Student: The target is a DUF3244 domain-containing protein from Parabacteroides.

Target sequence: MKTIKKLGNLILILTISLPCFAKKKVEFKGDFRKWIKTSTSEIPIHGWVEDNNKDLLLEFSTNLGTVQVTVTNSEGEIVYNQSIVTKPSVVISLDEEIREGATVSITDGKNLVYGEI

Starting minibinder: GEEHLSLEELIKKIEEYLQILKQSSSSKVRRAASVYEQLLNIAKDSRKNARSMARILYRHVKRNAERELAAAAAAQ

Structure prediction before any mutation:
Amino acid sequence: MKTIKKLGNLILILTISLPCFAKKKVEFKGDFRKWIKTSTSEIPIHGWVEDNNKDLLLEFSTNLGTVQVTVTNSEGEIVYNQSIVTKPSVVISLDEEIREGATVSITDGKNLVYGEI
Amino acid sequence: GEEHLSLEELIKKIEEYLQILKQSSSSKVRRAASVYEQLLNIAKDSRKNARSMARILYRHVKRNAERELAAAAAAQ
Repeated sequence: MKTIKKLGNLILILTISLPCFAKKKVEFKGDFRKWIKTSTSEIPIHGWVEDNNKDLLLEFSTNLGTVQVTVTNSEGEIVYNQSIVTKPSVVISLDEEIREGATVSITDGKNLVYGEI
Repeated sequence: GEEHLSLEELIKKIEEYLQILKQSSSSKVRRAASVYEQLLNIAKDSRKNARSMARILYRHVKRNAERELAAAAAAQ
């Protein structure tokens, strides 16, 4: 006997799947020793490029104060370079699409991490 | 890549390319050179990842400099 609950399951699957298709994770690497206070090696910054390819979402798992964020496109042009006050979630909107080959750099002058798109 | 270059060799090449960018007639390019130089100086103080950061900076600075040299050649 078939159940009518398949529609509810389909809606849930679609809802869950949309965010997964919409974001590309930025894998950060670098020197972040002065930002962490524990023995873990985890970088306290996570990043994603939103589905419109113009919004960079940054998540800061701890308060890092003020950091400089620099976005460089694949041609080596700087398309964003500003200081931001870190919050658990920050969205940076660019004037151009964030394409493959771009780099995101985040620094407070002592720590420096980077990610390639 | 320049996988075989030492950190010192990468820094030297980046600095040479930065000199080309600093001579650009474009204020946007000159400002970019200043930002790259700032990032290079921070990377030089990095203990574990200076080389990998220098490789990234080298790629971007080199592409900028090659574009400037090509533009200068086309204008002559």

Every structure and binding outcome here is a prediction, with nothing measured.

What does the binder swap H60N do in the first round?

Tutor: It is predicted to be tolerated, with no real change, so the starting design remains the running best. His60, in helix 3, rests against target Thr72, Gly76 and Thr103 and hydrogen-bonds to Thr103. The smaller asparagine keeps that bond and the Thr72 contact, which may be enough here.

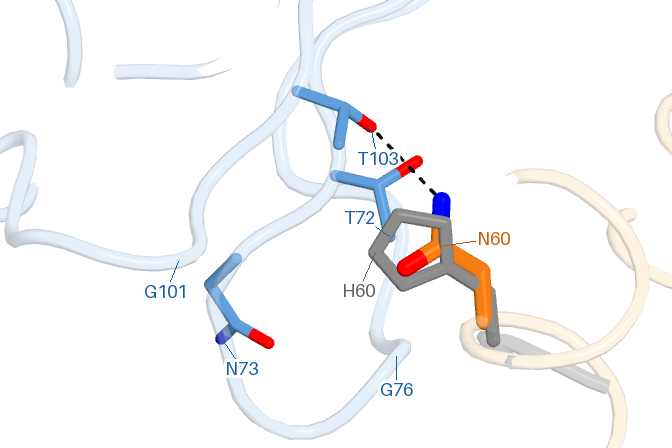
H60N near target Thr72, Gly76 and Thr103, with the old side chain in gray, the new one in orange and target residues in blue. Here and below, any dashes link polar atoms that lie close in one sampled model; some don't hold up in repeat predictions, and the text doesn't count them.

Student: What about R59L, next door?

Tutor: The modelled interaction gets much weaker. Arg59 forms a salt bridge with target Glu116 and a hydrogen bond with Thr103. Leucine can supply neither and finds no lasting contact. Binder Tyr36 also loses its hydrogen bond to target Thr72.

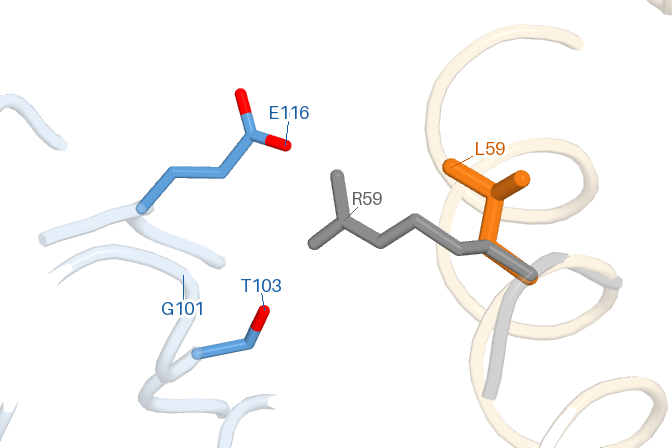
R59L beside target Thr103 and Glu116.

Student: And K48R with N49E, in the loop before helix 3?

Tutor: Predicted binding is about the same, and the pair is not kept. Lys48 has no stable contact, while arginine approaches the similarly charged target Arg33. Glu49 still touches target Gly30 but lacks Asn49's hydrogen bond to its backbone. Gains elsewhere, including binder Met53 against Gly30, may offset the losses.

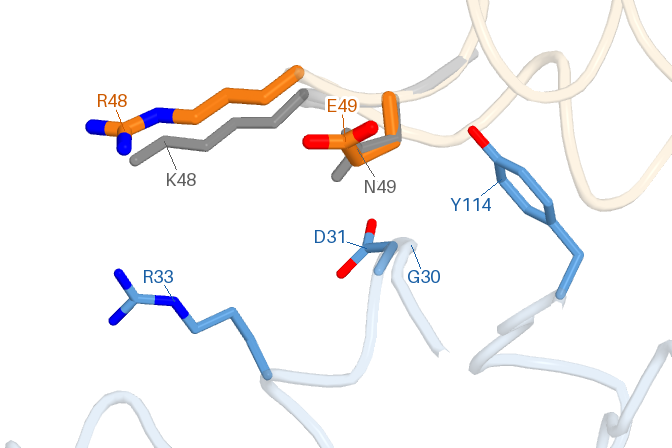
K48R and N49E near target Gly30, Asp31 and Arg33.

Student: How do Q38A and R59N fare together?

Tutor: They are predicted to be very damaging. Alanine cannot make the hydrogen bond from Gln38, in helix 2, to target Gln68, and asparagine lacks Arg59's charge for target Glu116. The variant has no reliable placement on the target, and neither swap can be blamed alone.

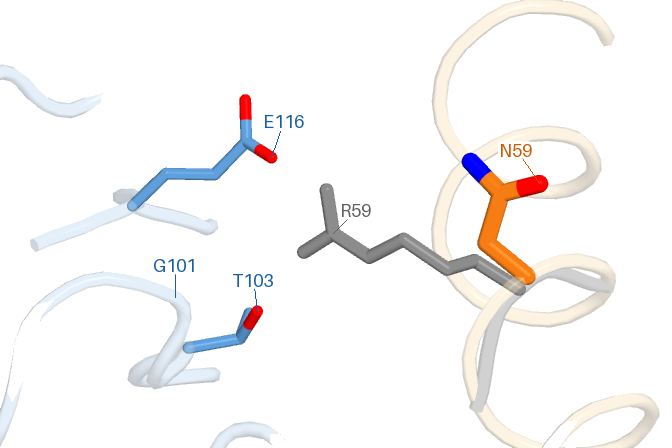
R59N laid onto the earlier design's pose, near target Thr103 and Glu116.

Student: What happens with I42R and R63E?

Tutor: This is expected to be a far weaker binder, and its position is uncertain. Ile42, in helix 2, fits against target Thr107, Gly109 and Leu112, where a long charged group may be unwelcome. Arg63, in helix 3, bonds to the backbone of target Ser74 and lies against Glu75, which could repel a glutamate.

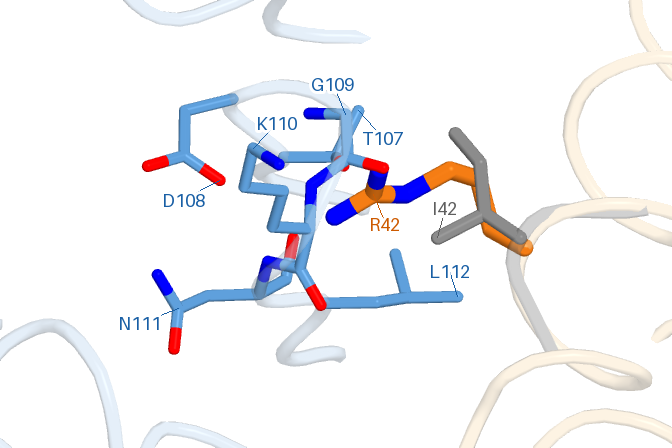
I42R superimposed on the earlier design's pose, by target Thr107, Gly109 and Leu112.

Student: And H60E with R63M?

Tutor: The pair is predicted to diminish binding sharply. No trustworthy arrangement emerges, so the new contacts are unknown. Methionine cannot replace Arg63's hydrogen bond to target Ser74, and glutamate would put a charge where the histidine ring meets target Thr72 and Thr103. Either could contribute.

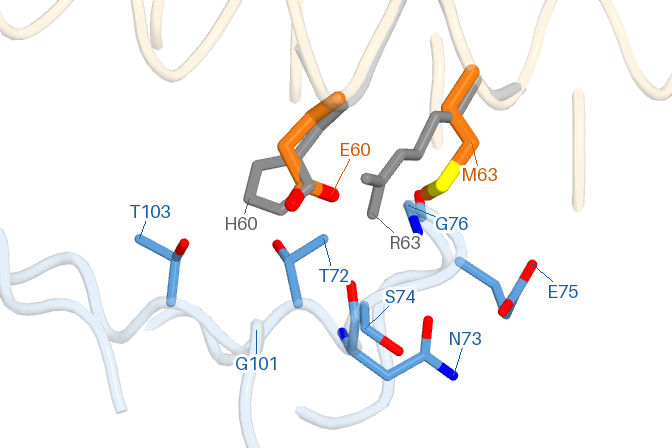
H60E and R63M laid onto the earlier design's pose, near target Thr72, Ser74, Glu75 and Thr103.

Student: What does Y36W do in helix 2?

Tutor: It is predicted to be advantageous, and this variant becomes the running best. Tyr36 contacts target Thr72 and Ile78 and hydrogen-bonds to Thr72 and the Gly76 backbone. Tryptophan gives up those bonds and lies against Gly76 and Ile78, suggesting that a broad ring suits this patch. Elsewhere, binder Ser52 meets target Tyr114, while binder His60 stops packing against target Thr103.

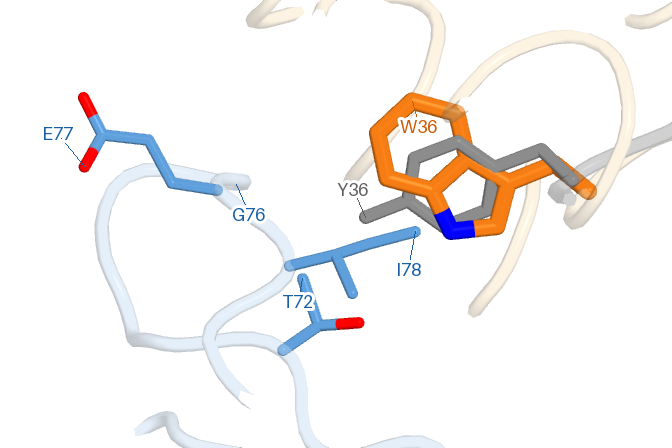
Y36W beside target Thr72, Gly76 and Ile78.

Student: On that design, what about A32L and R47F?

Tutor: The modelled interaction becomes far weaker. Leu32, in helix 2, touches target Ile78 just as alanine does, and loop position 47 only grazes target Asp31 with either residue. Binder Asn49, however, loses its hold on target Gly30. The swaps may shift the loop, though their shares are unclear.

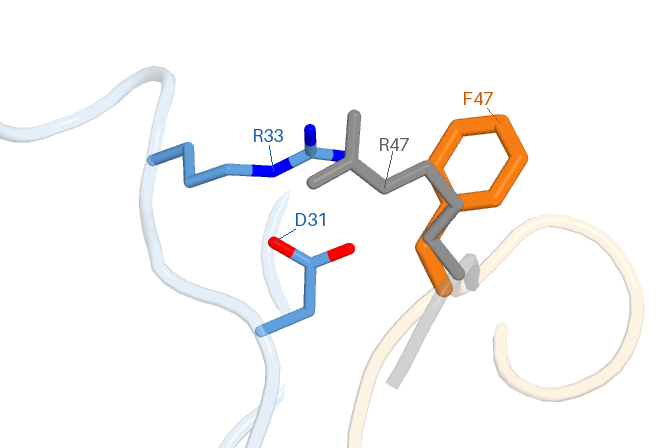
R47F near target Asp31 and Arg33.

Student: How about R47D with R67H?

Tutor: A weaker binder is expected. Asp47 trades a glancing contact with target Asp31 for a salt bridge with Arg33. In helix 3, though, Arg67's hydrogen bond to the backbone of target Glu75 disappears, as histidine hardly reaches it. That loss may outweigh the new charge pair.

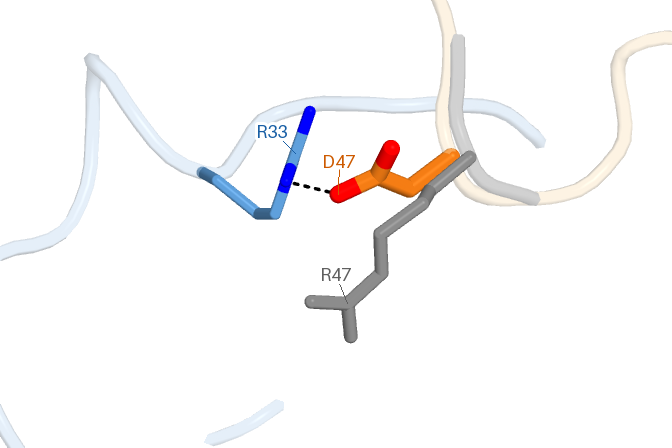
R47D beside target Arg33.

Student: What comes of V35S?

Tutor: It is predicted to be severely damaging. Val35, in helix 2, sits against target Ile78, and with serine the binder cannot be placed with confidence. A small polar side chain probably fails to cover that hydrophobic surface.

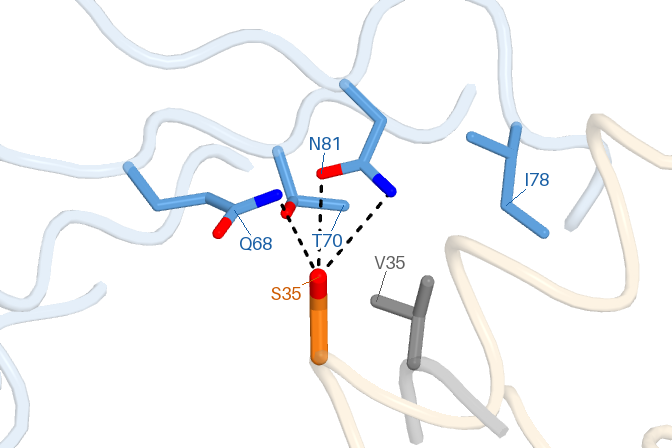
V35S near target Thr70, Ile78 and Asn81.

Student: And I42F?

Tutor: Predicted binding drops steeply. Phenylalanine keeps Ile42's contacts with target Gly109 and Leu112, but leaves Thr107 for Lys110 and Asn111 in the target's loop. Binder Ser52 also parts from target Tyr114. The ring touches more residues, yet probably fits worse than the compact, branched isoleucine.

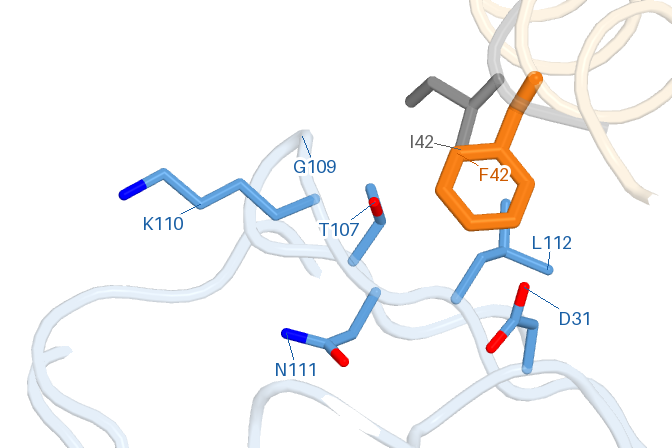
I42F among target Thr107, Gly109, Lys110, Asn111 and Leu112.

Student: What does the round with R63L and R67G show?

Tutor: The modelled interaction gets much weaker. Leu63 still leans on target Glu75 but cannot bond to the Ser74 backbone, and Gly67 loses the bond to the Glu75 backbone. This target loop seems to favor long hydrogen-bond donors, and glycine may also loosen the binder's helix.

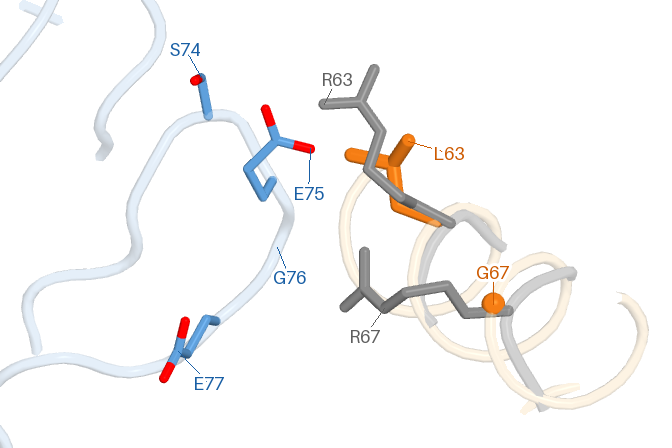
R63L and R67G alongside target Ser74 and Glu75.

Student: What does H60N do now that Trp36 is present?

Tutor: This time it is predicted to diminish binding. Asparagine retains the contact with target Thr72 but loses histidine's hydrogen bond to Thr103, which it preserves in the first round. Trp36 may alter how the binder sits, so tolerance in one design need not transfer to another.

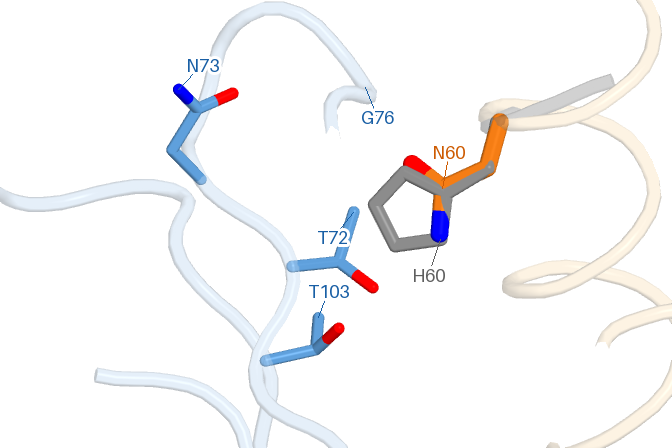
H60N near target Thr72, Gly76 and Thr103.

Student: And N49T with H60Y?

Tutor: Together they are predicted to be damaging. Tyr60 keeps histidine's hydrogen bond to target Thr103 and adds packing there and at Gly76. Thr49, however, loses the bond to target Gly30 and only skims the surface, while binder Arg59 loses a bond to the backbone of target Gly101. New links to target Tyr114 and Glu116 apparently do not compensate.

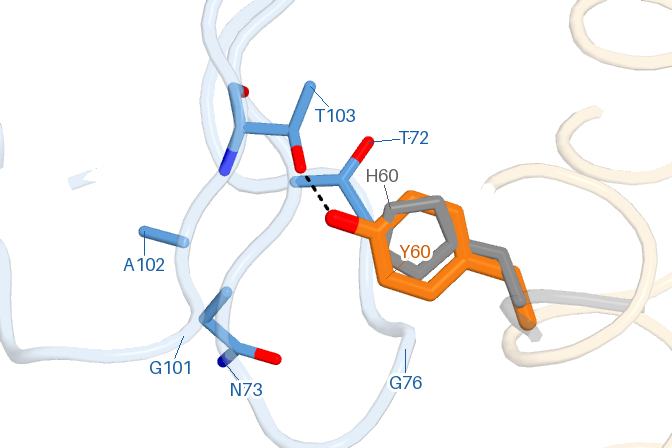
H60Y beside target Thr72, Gly76 and Thr103.

Student: How does A32I fare alone?

Tutor: It is expected to give a much weaker binder. Both alanine and isoleucine touch target Ile78, so the contacts do not explain it. Space may be tight, or helix 2 may prefer alanine.

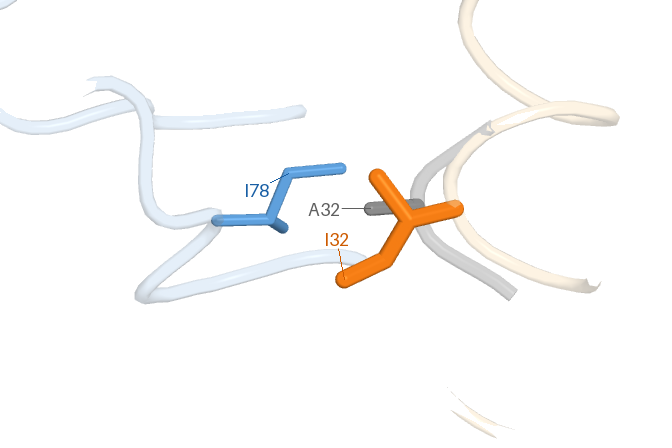
A32I next to target Ile78.

Student: What about S46K and R63N?

Tutor: The modelled interaction weakens. Ser46, in the loop, just brushes target Asp31. Lysine settles against it and bonds to the backbone of target Lys110, but also nears the positive target Lys34. Meanwhile the shorter Asn63 loses the bond to target Ser74 and scarcely meets Glu75. Repulsion or lost reach could be responsible.

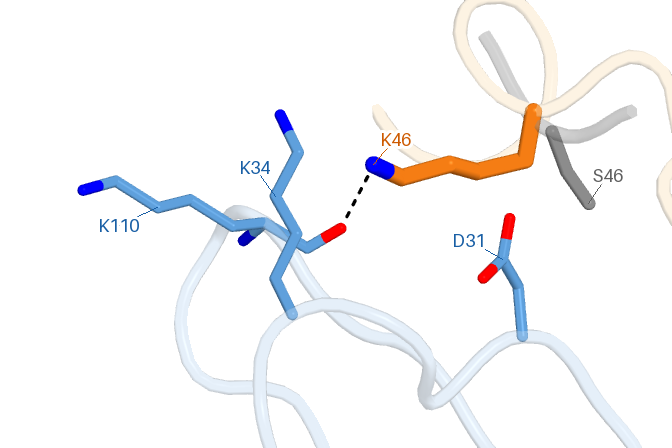
S46K among target Asp31, Lys34 and Lys110.

Student: What happens with L39Q and S52V?

Tutor: The pair is predicted to boost binding, and both join Trp36 in the running best. Leu39, in helix 2, makes only faint contact with target Ser105, Thr107 and Leu112. Glutamine hydrogen-bonds to Ser105 and Tyr114 and packs against Leu112 and Tyr114. In helix 3, Val52 drops serine's contact with target Tyr114, while binder Leu57 gains one. Glutamine's amide finding polar partners is a plausible explanation, but neither swap is tested alone.

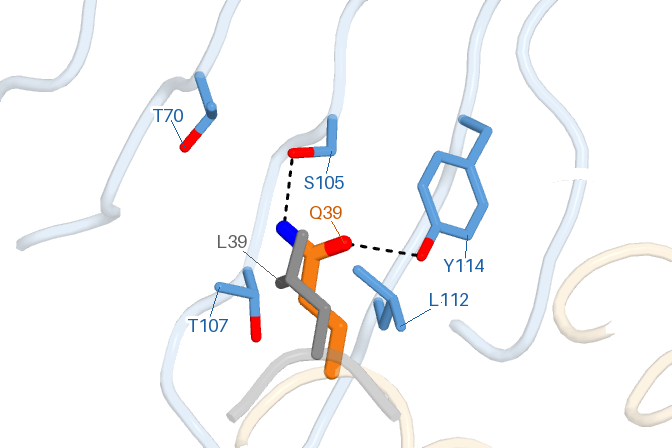
L39Q near target Ser105, Thr107, Leu112 and Tyr114.

Student: From there, what do R59K and H60N do?

Tutor: They are predicted to be strongly damaging. Lys59 keeps the salt bridge to target Glu116, and Asn60 still touches target Thr72 and bonds to Thr103. It no longer packs against Thr103, though binder Ile56 now does. These modest changes do not account for so large a drop.

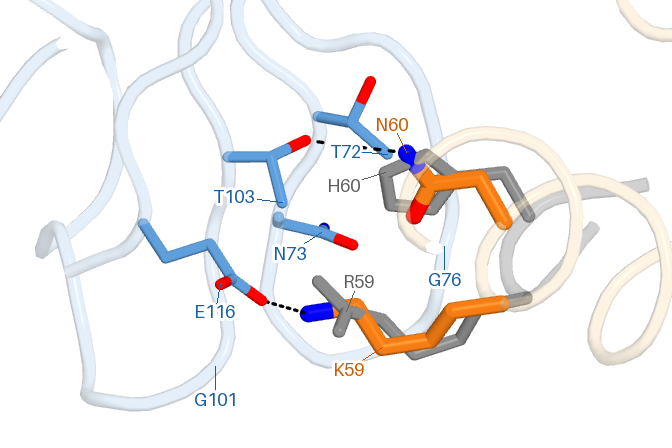
R59K and H60N near target Thr72, Thr103 and Glu116.

Student: And K48R with H60N?

Tutor: That variant is expected to be a weaker binder. Lys48 lightly touches target Asp31, whereas arginine presses against the positive target Arg33. Asn60 loses the hydrogen bond to target Thr103 and most of its contact there and at Thr72. Both changes may cost something.

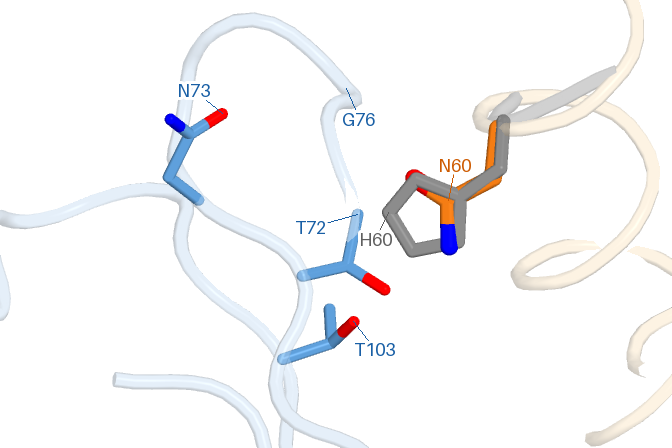
H60N beside target Thr72, Gly76 and Thr103.

Student: Which design is best overall?

Tutor: The one carrying Y36W, L39Q and S52V. It is expected to be a much stronger binder than the start, and its interface is predicted with confidence.

Final sequence: GEEHLSLEELIKKIEEYLQILKQSSSSKVRRAASVWEQQLNIAKDSRKNARVMARILYRHVKRNAERELAAAAAAQ

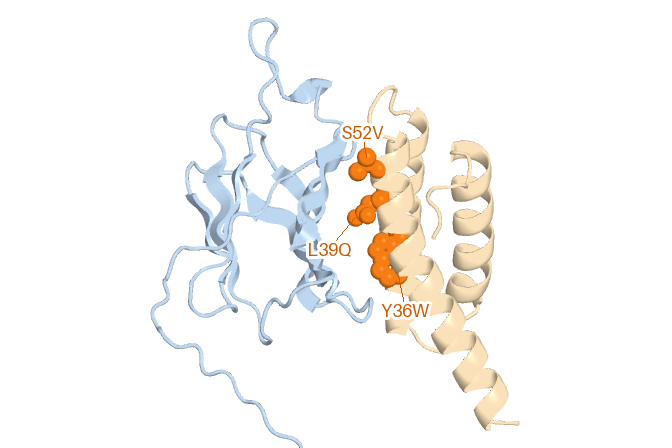
The whole final complex, with the target in pale blue, the binder in pale orange and side chains that differ from the start as orange spheres.

Student: So what does this target want from a binder?

Tutor: In helix 2, the predictions favor a fitted hydrophobic cover for target Ile78: small Ala32, branched Val35 and broad Trp36. They also favor compact Ile42 against target Gly109 and Leu112, and polar Gln39, introduced alongside Val52, reaching target Ser105 and Tyr114.

In helix 3, they favor Arg59 opposite target Glu116, His60 against target Thr72 and Thr103, and long arginines at 63 and 67 along the target loop around Glu75. Binder Met53, Ile56 and Leu57 cover target Tyr114, though no swap tests them. In the binder's loop, Ser46 and Asn49 supply hydrogen bonds to target Asp31 and Gly30.

The predictions argue against extra bulk at 32, serine at 35, an aromatic ring at 42 and leucine at 59. Asparagine at 60 is tolerated only in the starting design. Paired swaps suggest, less directly, keeping the arginines at 63 and 67 and avoiding positive side chains pushed toward target Arg33 or Lys34.